# Minibinder substitutions against an HTH hxlR-type domain-containing protein

Target, an HTH hxlR-type domain-containing protein from the Terrabacteria group: MTLRRDQPTDDPASPPAPSALGAALDRVGDRWSLLLVEALLDGPRRFGELGEAVTGIAPNILADRLRRLERGGIVVATPYTRRPPRMEYALTADGRELAGALHLLADWGVGRGGTGEALRHEACGTPLEARWHCPTCGRLVDEGEPDGLTRL

Starting minibinder: EEKEKKLKEALDILKAYFYMQYPEYPGPKSFEEFLENLRNSGFSAEDIDELIEDYPKYKEFFEYFKEKFEQ

Structure prediction before any mutation:
């Protein structure tokens, strides 16, 4: 007996699982969340420092987004003084893993109305390029080559 | 007026900062209820000093709030 393929994944009663990019966007996929993570890449910041660094953020949005980033494990509040304890916000290890993605997005933005500089190698000053490397094959893999990258 | 706008902006900053630390307190119905929430919590004048340090353009308004808080 051969079953014809119905499309059960199109059933409206069965919500689809998010894509990998979709899952990332669920956590950090808004302007303020990404700008806050960017502001924290160089180290911890106080609430007010973040408010000044992320130009235009309203205070209630700042508080809301920081709370969401904390709940999502991206940001943590830590004391930077002992008596009285004053809190500052820092990226967790999970949060710091976003650095590469943010640098690539910022680099893309430079040519499209954004200010700033391309990411550079500090030792020699050369603008960096993002390349895929296969550790098993020991070589670079071009995005467009045959059998290069798996499709998303 | 311009001074009233900046006072409100400073108050919005102070409220956001307070309620991020103490979300269990109810939204205040008045400035005096807000001050009472500050006094009943672990919030301190040094928290306001932090805001003065980070928001110098609102310094006179945060100093006013600190004065009222300490009364």
């Amino acid at each position: 007996m051969t079953l014809r393929r119905d499309q059960p994944t199109d059933d409206p009663a069965s919500p689809p699982a998010p894509s990998a990019l979709g899952a990332a966007l669920d956590r950090v996929g808004d302007r303020w969340s990404l700008l806050l993570v960017e502001a924290l890449l160089d180290g911890p910041r106080r609430f007010g420092e973040l408010g000044e660094a992320v130009t235009g953020i309203a205070p209630n949005i700042l508080a809301d987004r920081l709370r969401r980033l904390e709940r999502g494990g991206i940001v943590v509040a830590t004391p930077y003084t002992r008596r009285p304890p004053r809190m500052e916000y820092a990226l967790t290890a999970d949060g710091r893993e976003l650095a590469g993605a943010l640098h690539l997005l910022a680099d893309w933005g430079v040519g499209r109305g954004g200010t700033g500089e391309a990411l550079r190698h500090e030792a020699c000053g050369t603008p960096l390029e993002a390349r895929w490397h296969c550790p098993t094959c020991g070589r670079l893999v071009d995005e467009g080559e045959p059998d290069g990258l798996t499709r998303l | 007026e311009e001074k009233e706008k900046k006072l409100k902006e400073a108050l919005d900053i102070l409220k956001a900062y307070f309620y991020m630390q103490y979300p269990e307190y109810p939204g205040p119905k008045s400035f005096e209820e807000f001050l009472e929430n500050l006094r009943n919590s672990g919030f301190s004048a040094e928290d306001i000093d932090e805001l003065i340090e980070d928001y110098p353009k609102y310094k006179e308004f945060f100093e006013y709030f600190k004065e009222k808080f300490e009364q």

All structures and binding changes here come from computation, not measurement.

## A16D

Q: What does A16D do in the binder's first helix?

A: It ranks far lower than the starting design. Ala16 rests against target Pro59, whereas the aspartate candidate has no reliable placement. A charge probably suits this nonpolar contact poorly.

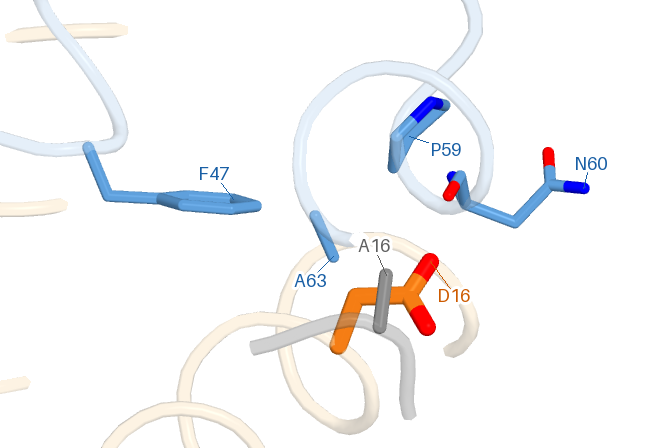
A16D near target Phe47, Pro59, Asn60 and Ala63, with the old side chain gray, the new one orange and target residues blue. In every panel, a dashed line is a polar contact in that particular model; the discussion ignores those that don't recur across predictions.

## Q21N + D54E

Q: How does Q21N + D54E fare?

A: The pair is predicted to diminish binding greatly. Binder Gln21 has no stable contact, while Asp54, in the third helix, forms a salt bridge with target Arg46 and touches Gly48. The candidate's pose is uncertain, and neither substitution can be blamed alone.

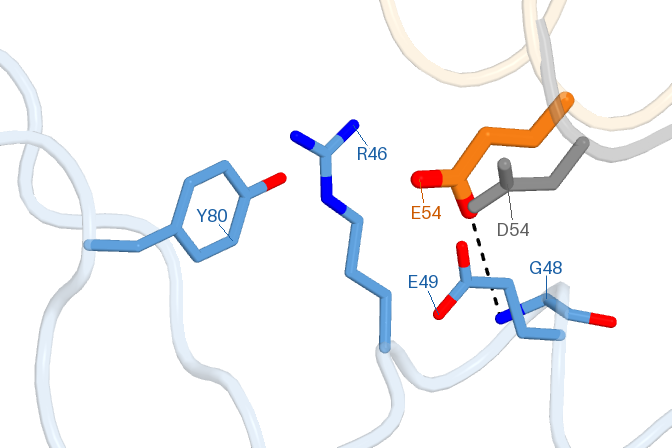
D54E with target Arg46, Gly48, Glu49 and Tyr80.

## Y17L

Q: What follows from Y17L in the first helix?

A: The modelled interaction gets weaker. Binder Tyr17 lies against target Phe47, and leucine leaves no dependable pose. Hydrophobicity alone may not replace an aromatic ring here.

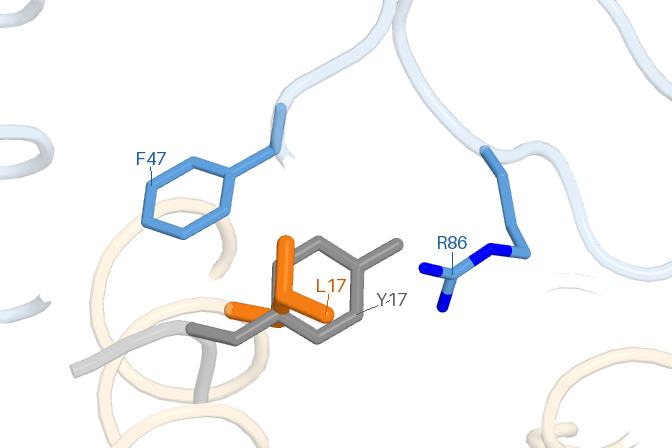
Y17L beside target Phe47 and Arg86.

## Y17I + E53L

Q: Where does Y17I + E53L rank?

A: It ranks far lower, with no trustworthy pose. The binder gives up both the ring against target Phe47 and the Glu53 carboxylate paired with target Arg86. Either loss could contribute.

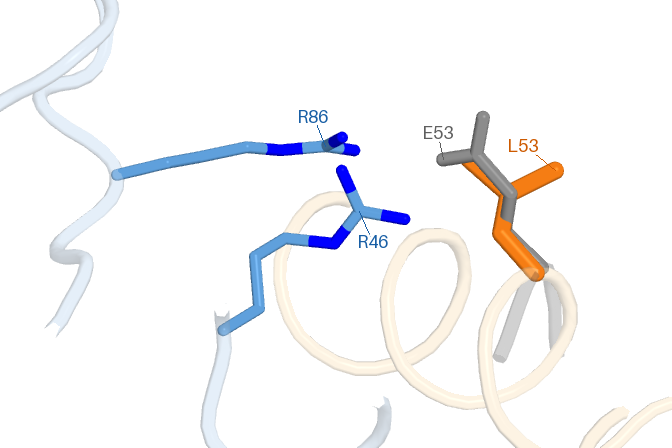
E53L overlaid on the earlier design's pose, with target Arg46 and Arg86.

## P23S + D54N

Q: What is the effect of P23S + D54N?

A: It is predicted to destabilize the complex severely, and its placement is unresolved. Binder Pro23, in a loop, only grazes target Arg67. Asparagine at 54 removes the charge that pairs with target Arg46, a plausible cost, though the loop change may also matter.

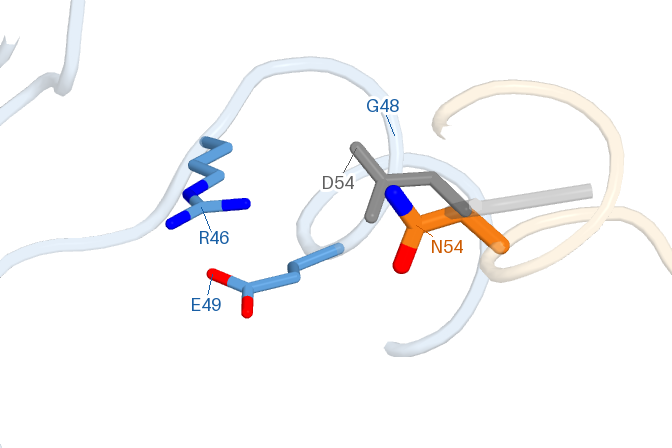
D54N near target Arg46, Gly48 and Glu49.

## Y19R

Q: What happens with Y19R in the first helix?

A: This candidate is predicted to bind more tightly and becomes the working design. Arg19 keeps the tyrosine's backbone hydrogen bond to target Arg67 and adds a salt bridge with Asp64, suggesting that a long, positive side chain suits this spot.

Elsewhere, binder Ala16 meets target Phe47, and binder Gln21 hydrogen-bonds to the target's Met87 backbone. Binder Glu46 leaves target Pro84 and replaces Glu53 in a salt bridge with target Arg86.

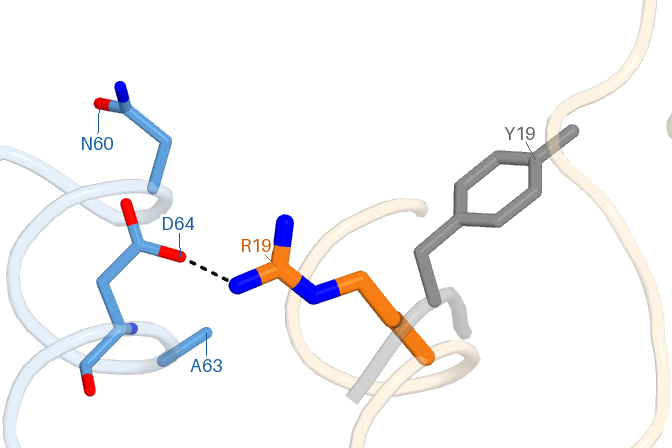
Y19R with target Asn60, Ala63 and Asp64.

## M20R + E50Y

Q: How does M20R + E50Y compare with the working design?

A: The modelled interaction gets much weaker, and no convincing pose emerges. Binder Met20 nestles among target Phe47, Ala63, Leu66 and Tyr89, where a charge may be unwelcome. Binder Glu50 forms salt bridges with target Arg46 and Arg86, which tyrosine cannot make, and hydrogen-bonds to Tyr80. The two effects cannot be separated.

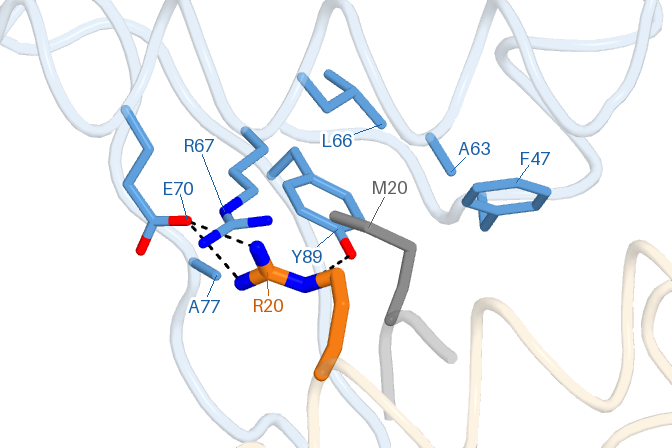
M20R among target Phe47, Ala63, Leu66, Arg67, Glu70, Ala77 and Tyr89.

## D12Y

Q: What does D12Y do in the first helix?

A: It ranks far lower. Both side chains merely brush target Pro59. Binder Ala16 loses target Phe47, Gln21 loses its hydrogen bond, and Glu46 trades its salt bridge for contact with target Pro84. These shifts do not clearly explain so large a drop.

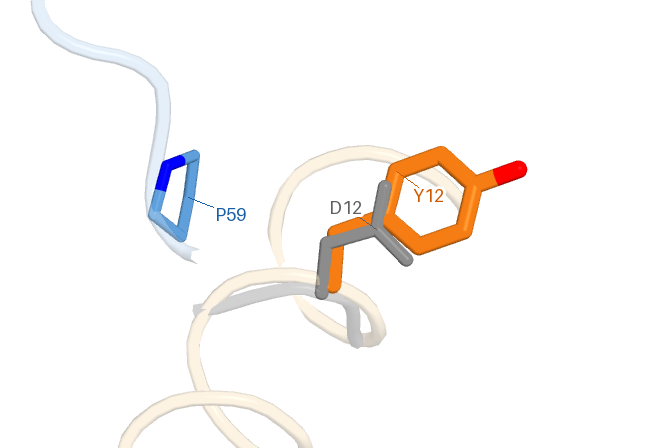
D12Y next to target Pro59.

## P28A + G42L

Q: What comes of the loop substitutions P28A + G42L?

A: They are predicted to boost binding, and both join the working design. Binder position 28 has no lasting target contact before or after, and position 42 still only skims target Pro84. The contacts neither explain the gain nor show which substitution supplies it.

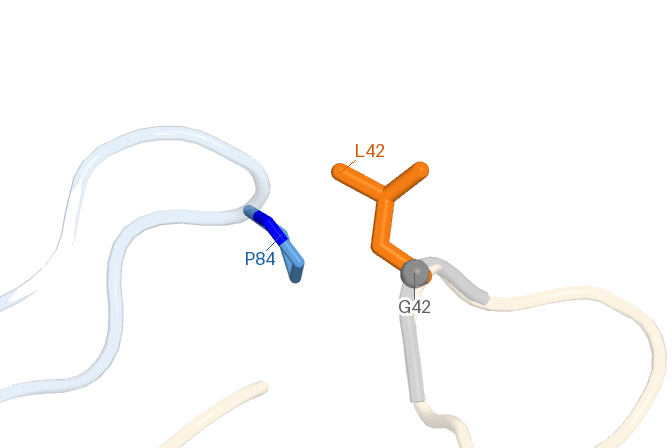
G42L beside target Pro84.

## D47E

Q: How does D47E fare in the third helix?

A: The candidate is predicted to bind more weakly. Like aspartate, binder Glu47 leans on target Arg86, but the hydrogen bond from binder Gln21 to target Met87 disappears. The longer acid apparently offers nothing in return.

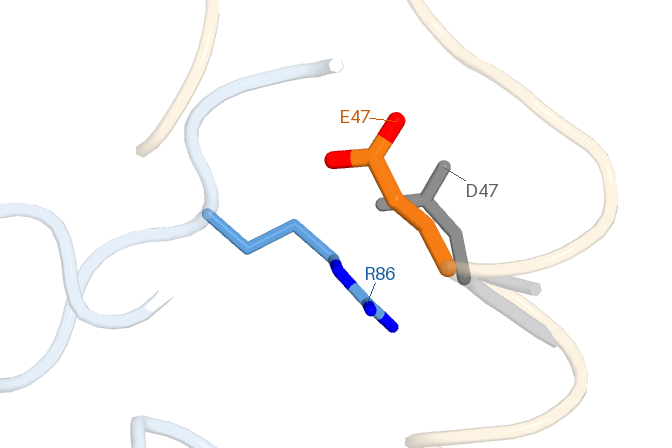
D47E with target Arg86.

## D47H

Q: And what about D47H?

A: It is predicted to stabilize the complex and enters the working design. Binder His47 retains the contact with target Arg86, adds Pro84 and hydrogen-bonds to the Pro85 backbone. A flat, polar ring seems to fit this stretch better than either acid.

Binder Glu46 now lies against target Pro84 and Arg86, without its salt bridge, and Glu50 also presses on Arg86. Binder Ala16 loses target Phe47, and the Gln21 hydrogen bond goes again, so that bond appears dispensable.

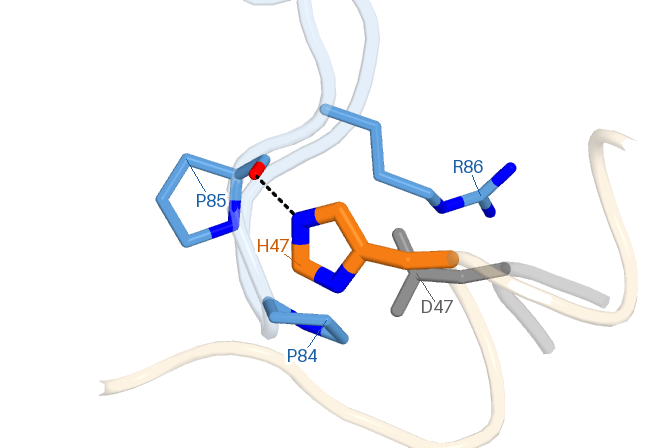
D47H alongside target Pro84, Pro85 and Arg86.

## Y55L

Q: What does Y55L do just after the third helix?

A: The modelled interaction gets far weaker. Binder Tyr55 covers target Gly48 and Glu52, while the leucine candidate cannot be placed with confidence. A broad ring may cover the surface around glycine better than a branched chain.

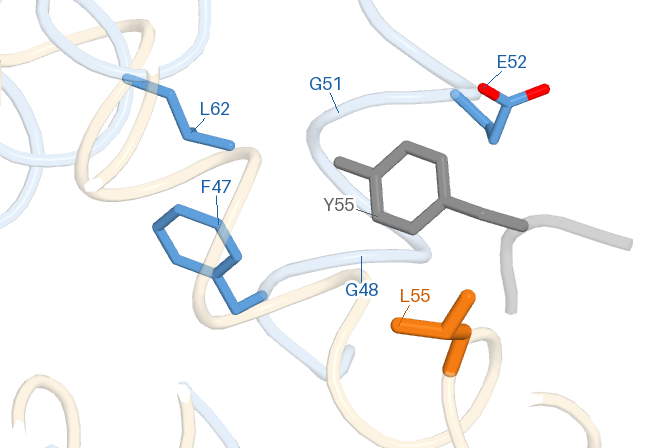
Y55L overlaid on the earlier design's pose, with target Phe47, Gly48, Gly51, Glu52 and Leu62.

## Y17R

Q: Where does Y17R rank?

A: It ranks far below the working design. Arginine still touches target Phe47, but binder Glu46 and Glu50 lose their packing against target Arg86 and Tyr80, respectively. Simply reaching Phe47 seems insufficient.

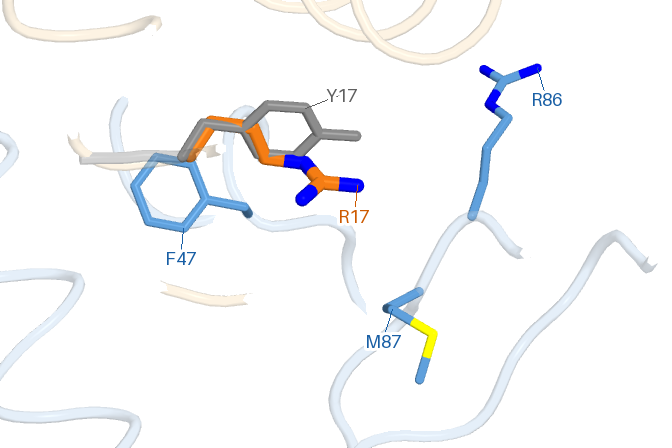
Y17R near target Phe47, Arg86 and Met87.

## Y17T

Q: What is the result of Y17T?

A: It is predicted to diminish binding sharply. The binder's ring against target Phe47 is gone, and the pose becomes unreliable. Together with leucine and arginine, threonine points to a preference for an aromatic side chain here.

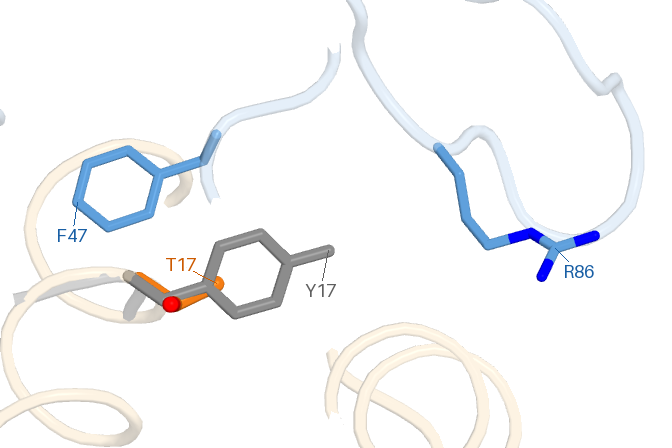
Y17T with target Phe47 and Arg86.

## M20S

Q: How does M20S fare in the first helix?

A: Predicted binding is essentially unchanged, and the working design keeps Met20. Serine gives up target Ala63, Leu66 and Arg67, still touches Phe47, and hydrogen-bonds to Tyr89 through backbone and side chain. Binder Gln21 regains its hydrogen bond and Glu50 forms a salt bridge with target Arg46, while Tyr55 loses target Glu52. Polar gains may offset the lost packing.

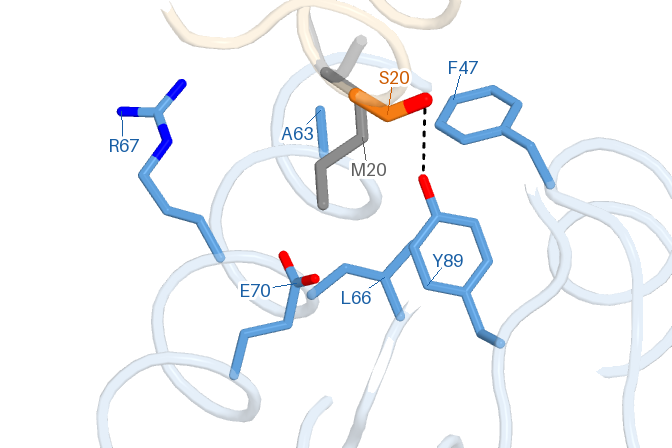
M20S among target Phe47, Ala63, Leu66, Arg67, Glu70 and Tyr89.

## E53D

Q: What does E53D change in the third helix?

A: It ranks about level and is not carried forward. Binder Glu53 now forms a salt bridge with target Arg46, whereas the shorter aspartate makes no consistent contact. That bridge seems to add little, perhaps because binder Asp54 also pairs with Arg46.

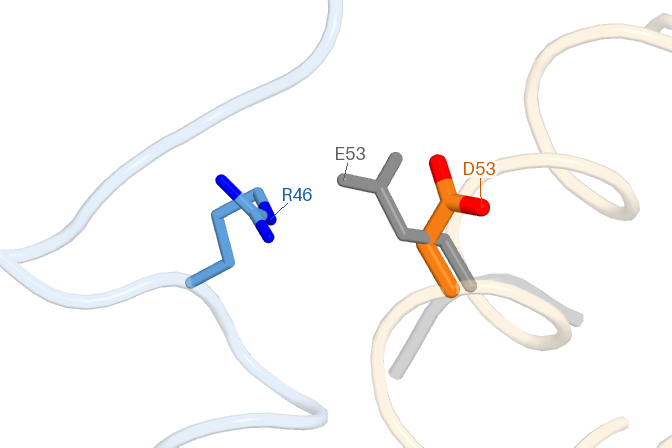
E53D beside target Arg46.

## Q21Y

Q: What follows from Q21Y in the first helix?

A: The modelled interaction stays about the same, so Gln21 remains. Glutamine lightly touches target Pro85 and Met87; tyrosine settles against Arg86 and Met87 and hydrogen-bonds to the latter's backbone. Binder Glu46 gains a backbone hydrogen bond to target Arg86, but Glu46 and Glu50 lose their packing there, and Glu50 its salt bridge. The exchanges may cancel.

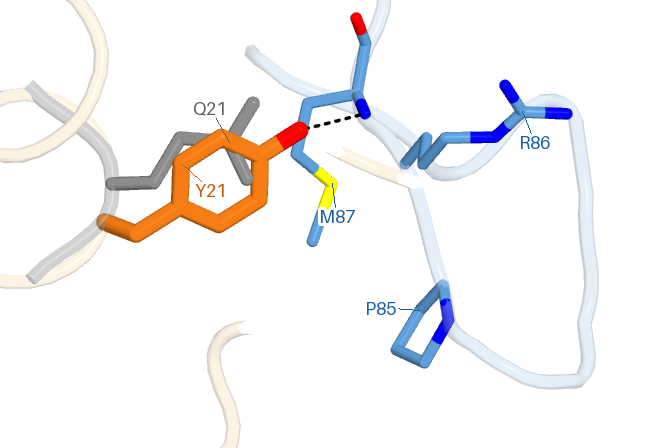
Q21Y with target Pro85, Arg86 and Met87.

## M20G + Q21M

Q: How does M20G + Q21M compare?

A: This candidate is predicted to bind much more weakly. Binder Gly20 keeps only faint contact with target Ala63 and Tyr89, and Met21 finds no regular partner. Binder Glu50 and Tyr55 lose packing against target Tyr80 and Glu52, respectively. Glycine lacks serine's compensating hydroxyl and may loosen the helix, but its effect is not isolated.

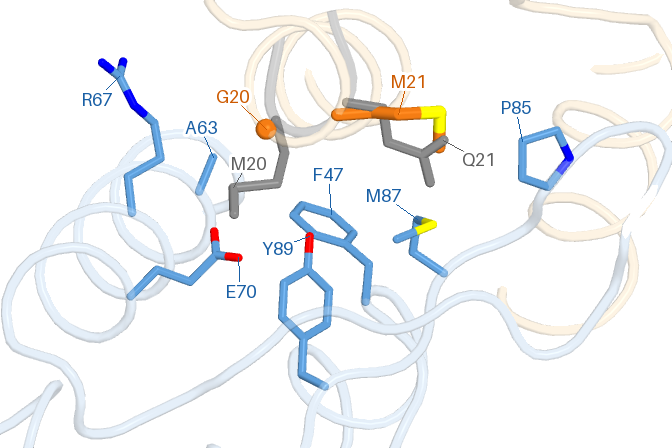
M20G + Q21M near target Phe47, Ala63, Arg67, Glu70, Pro85, Met87 and Tyr89.

## The resulting design

The best design carries Y19R + P28A + G42L + D47H. It ranks far higher than the start, and its interface is predicted with confidence.

Final sequence: EEKEKKLKEALDILKAYFRMQYPEYPGAKSFEEFLENLRNSLFSAEHIDELIEDYPKYKEFFEYFKEKFEQ

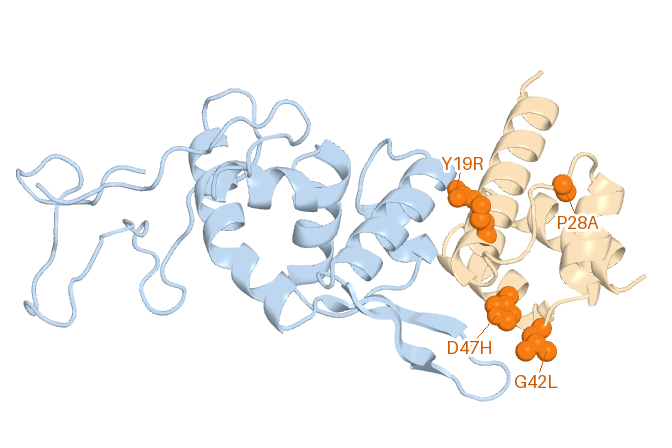
The whole final complex, with the target pale blue, the binder pale orange and substituted side chains as orange spheres.

## What this target wants

In the binder's first helix, the predictions favor nonpolar Ile13 and Ala16 against target Pro59, and aromatic Tyr17 against target Phe47. Position 20 accepts either methionine for packing or serine for hydrogen bonding to target Tyr89. Arginine is favored at 19, although its partner varies: in the final model it hydrogen-bonds to the target's Asn60 backbone instead of pairing with Asp64.

In and after the third helix, they favor His47 against the target's Pro84 to Arg86 stretch, and the ring of Tyr55 over target Gly48 and Glu52. Acidic Glu50 and Asp54 complement the target's arginines, though their replacements appear only in paired substitutions. Ala28 and Leu42 are favored together, while positions 21 and 53 show some tolerance.

The predictions argue against aspartate at binder position 16, tyrosine at 12, glutamate at 47, and giving up the rings at 17 or 55. Arginine or glycine at 20 also looks risky, on the evidence of paired changes alone.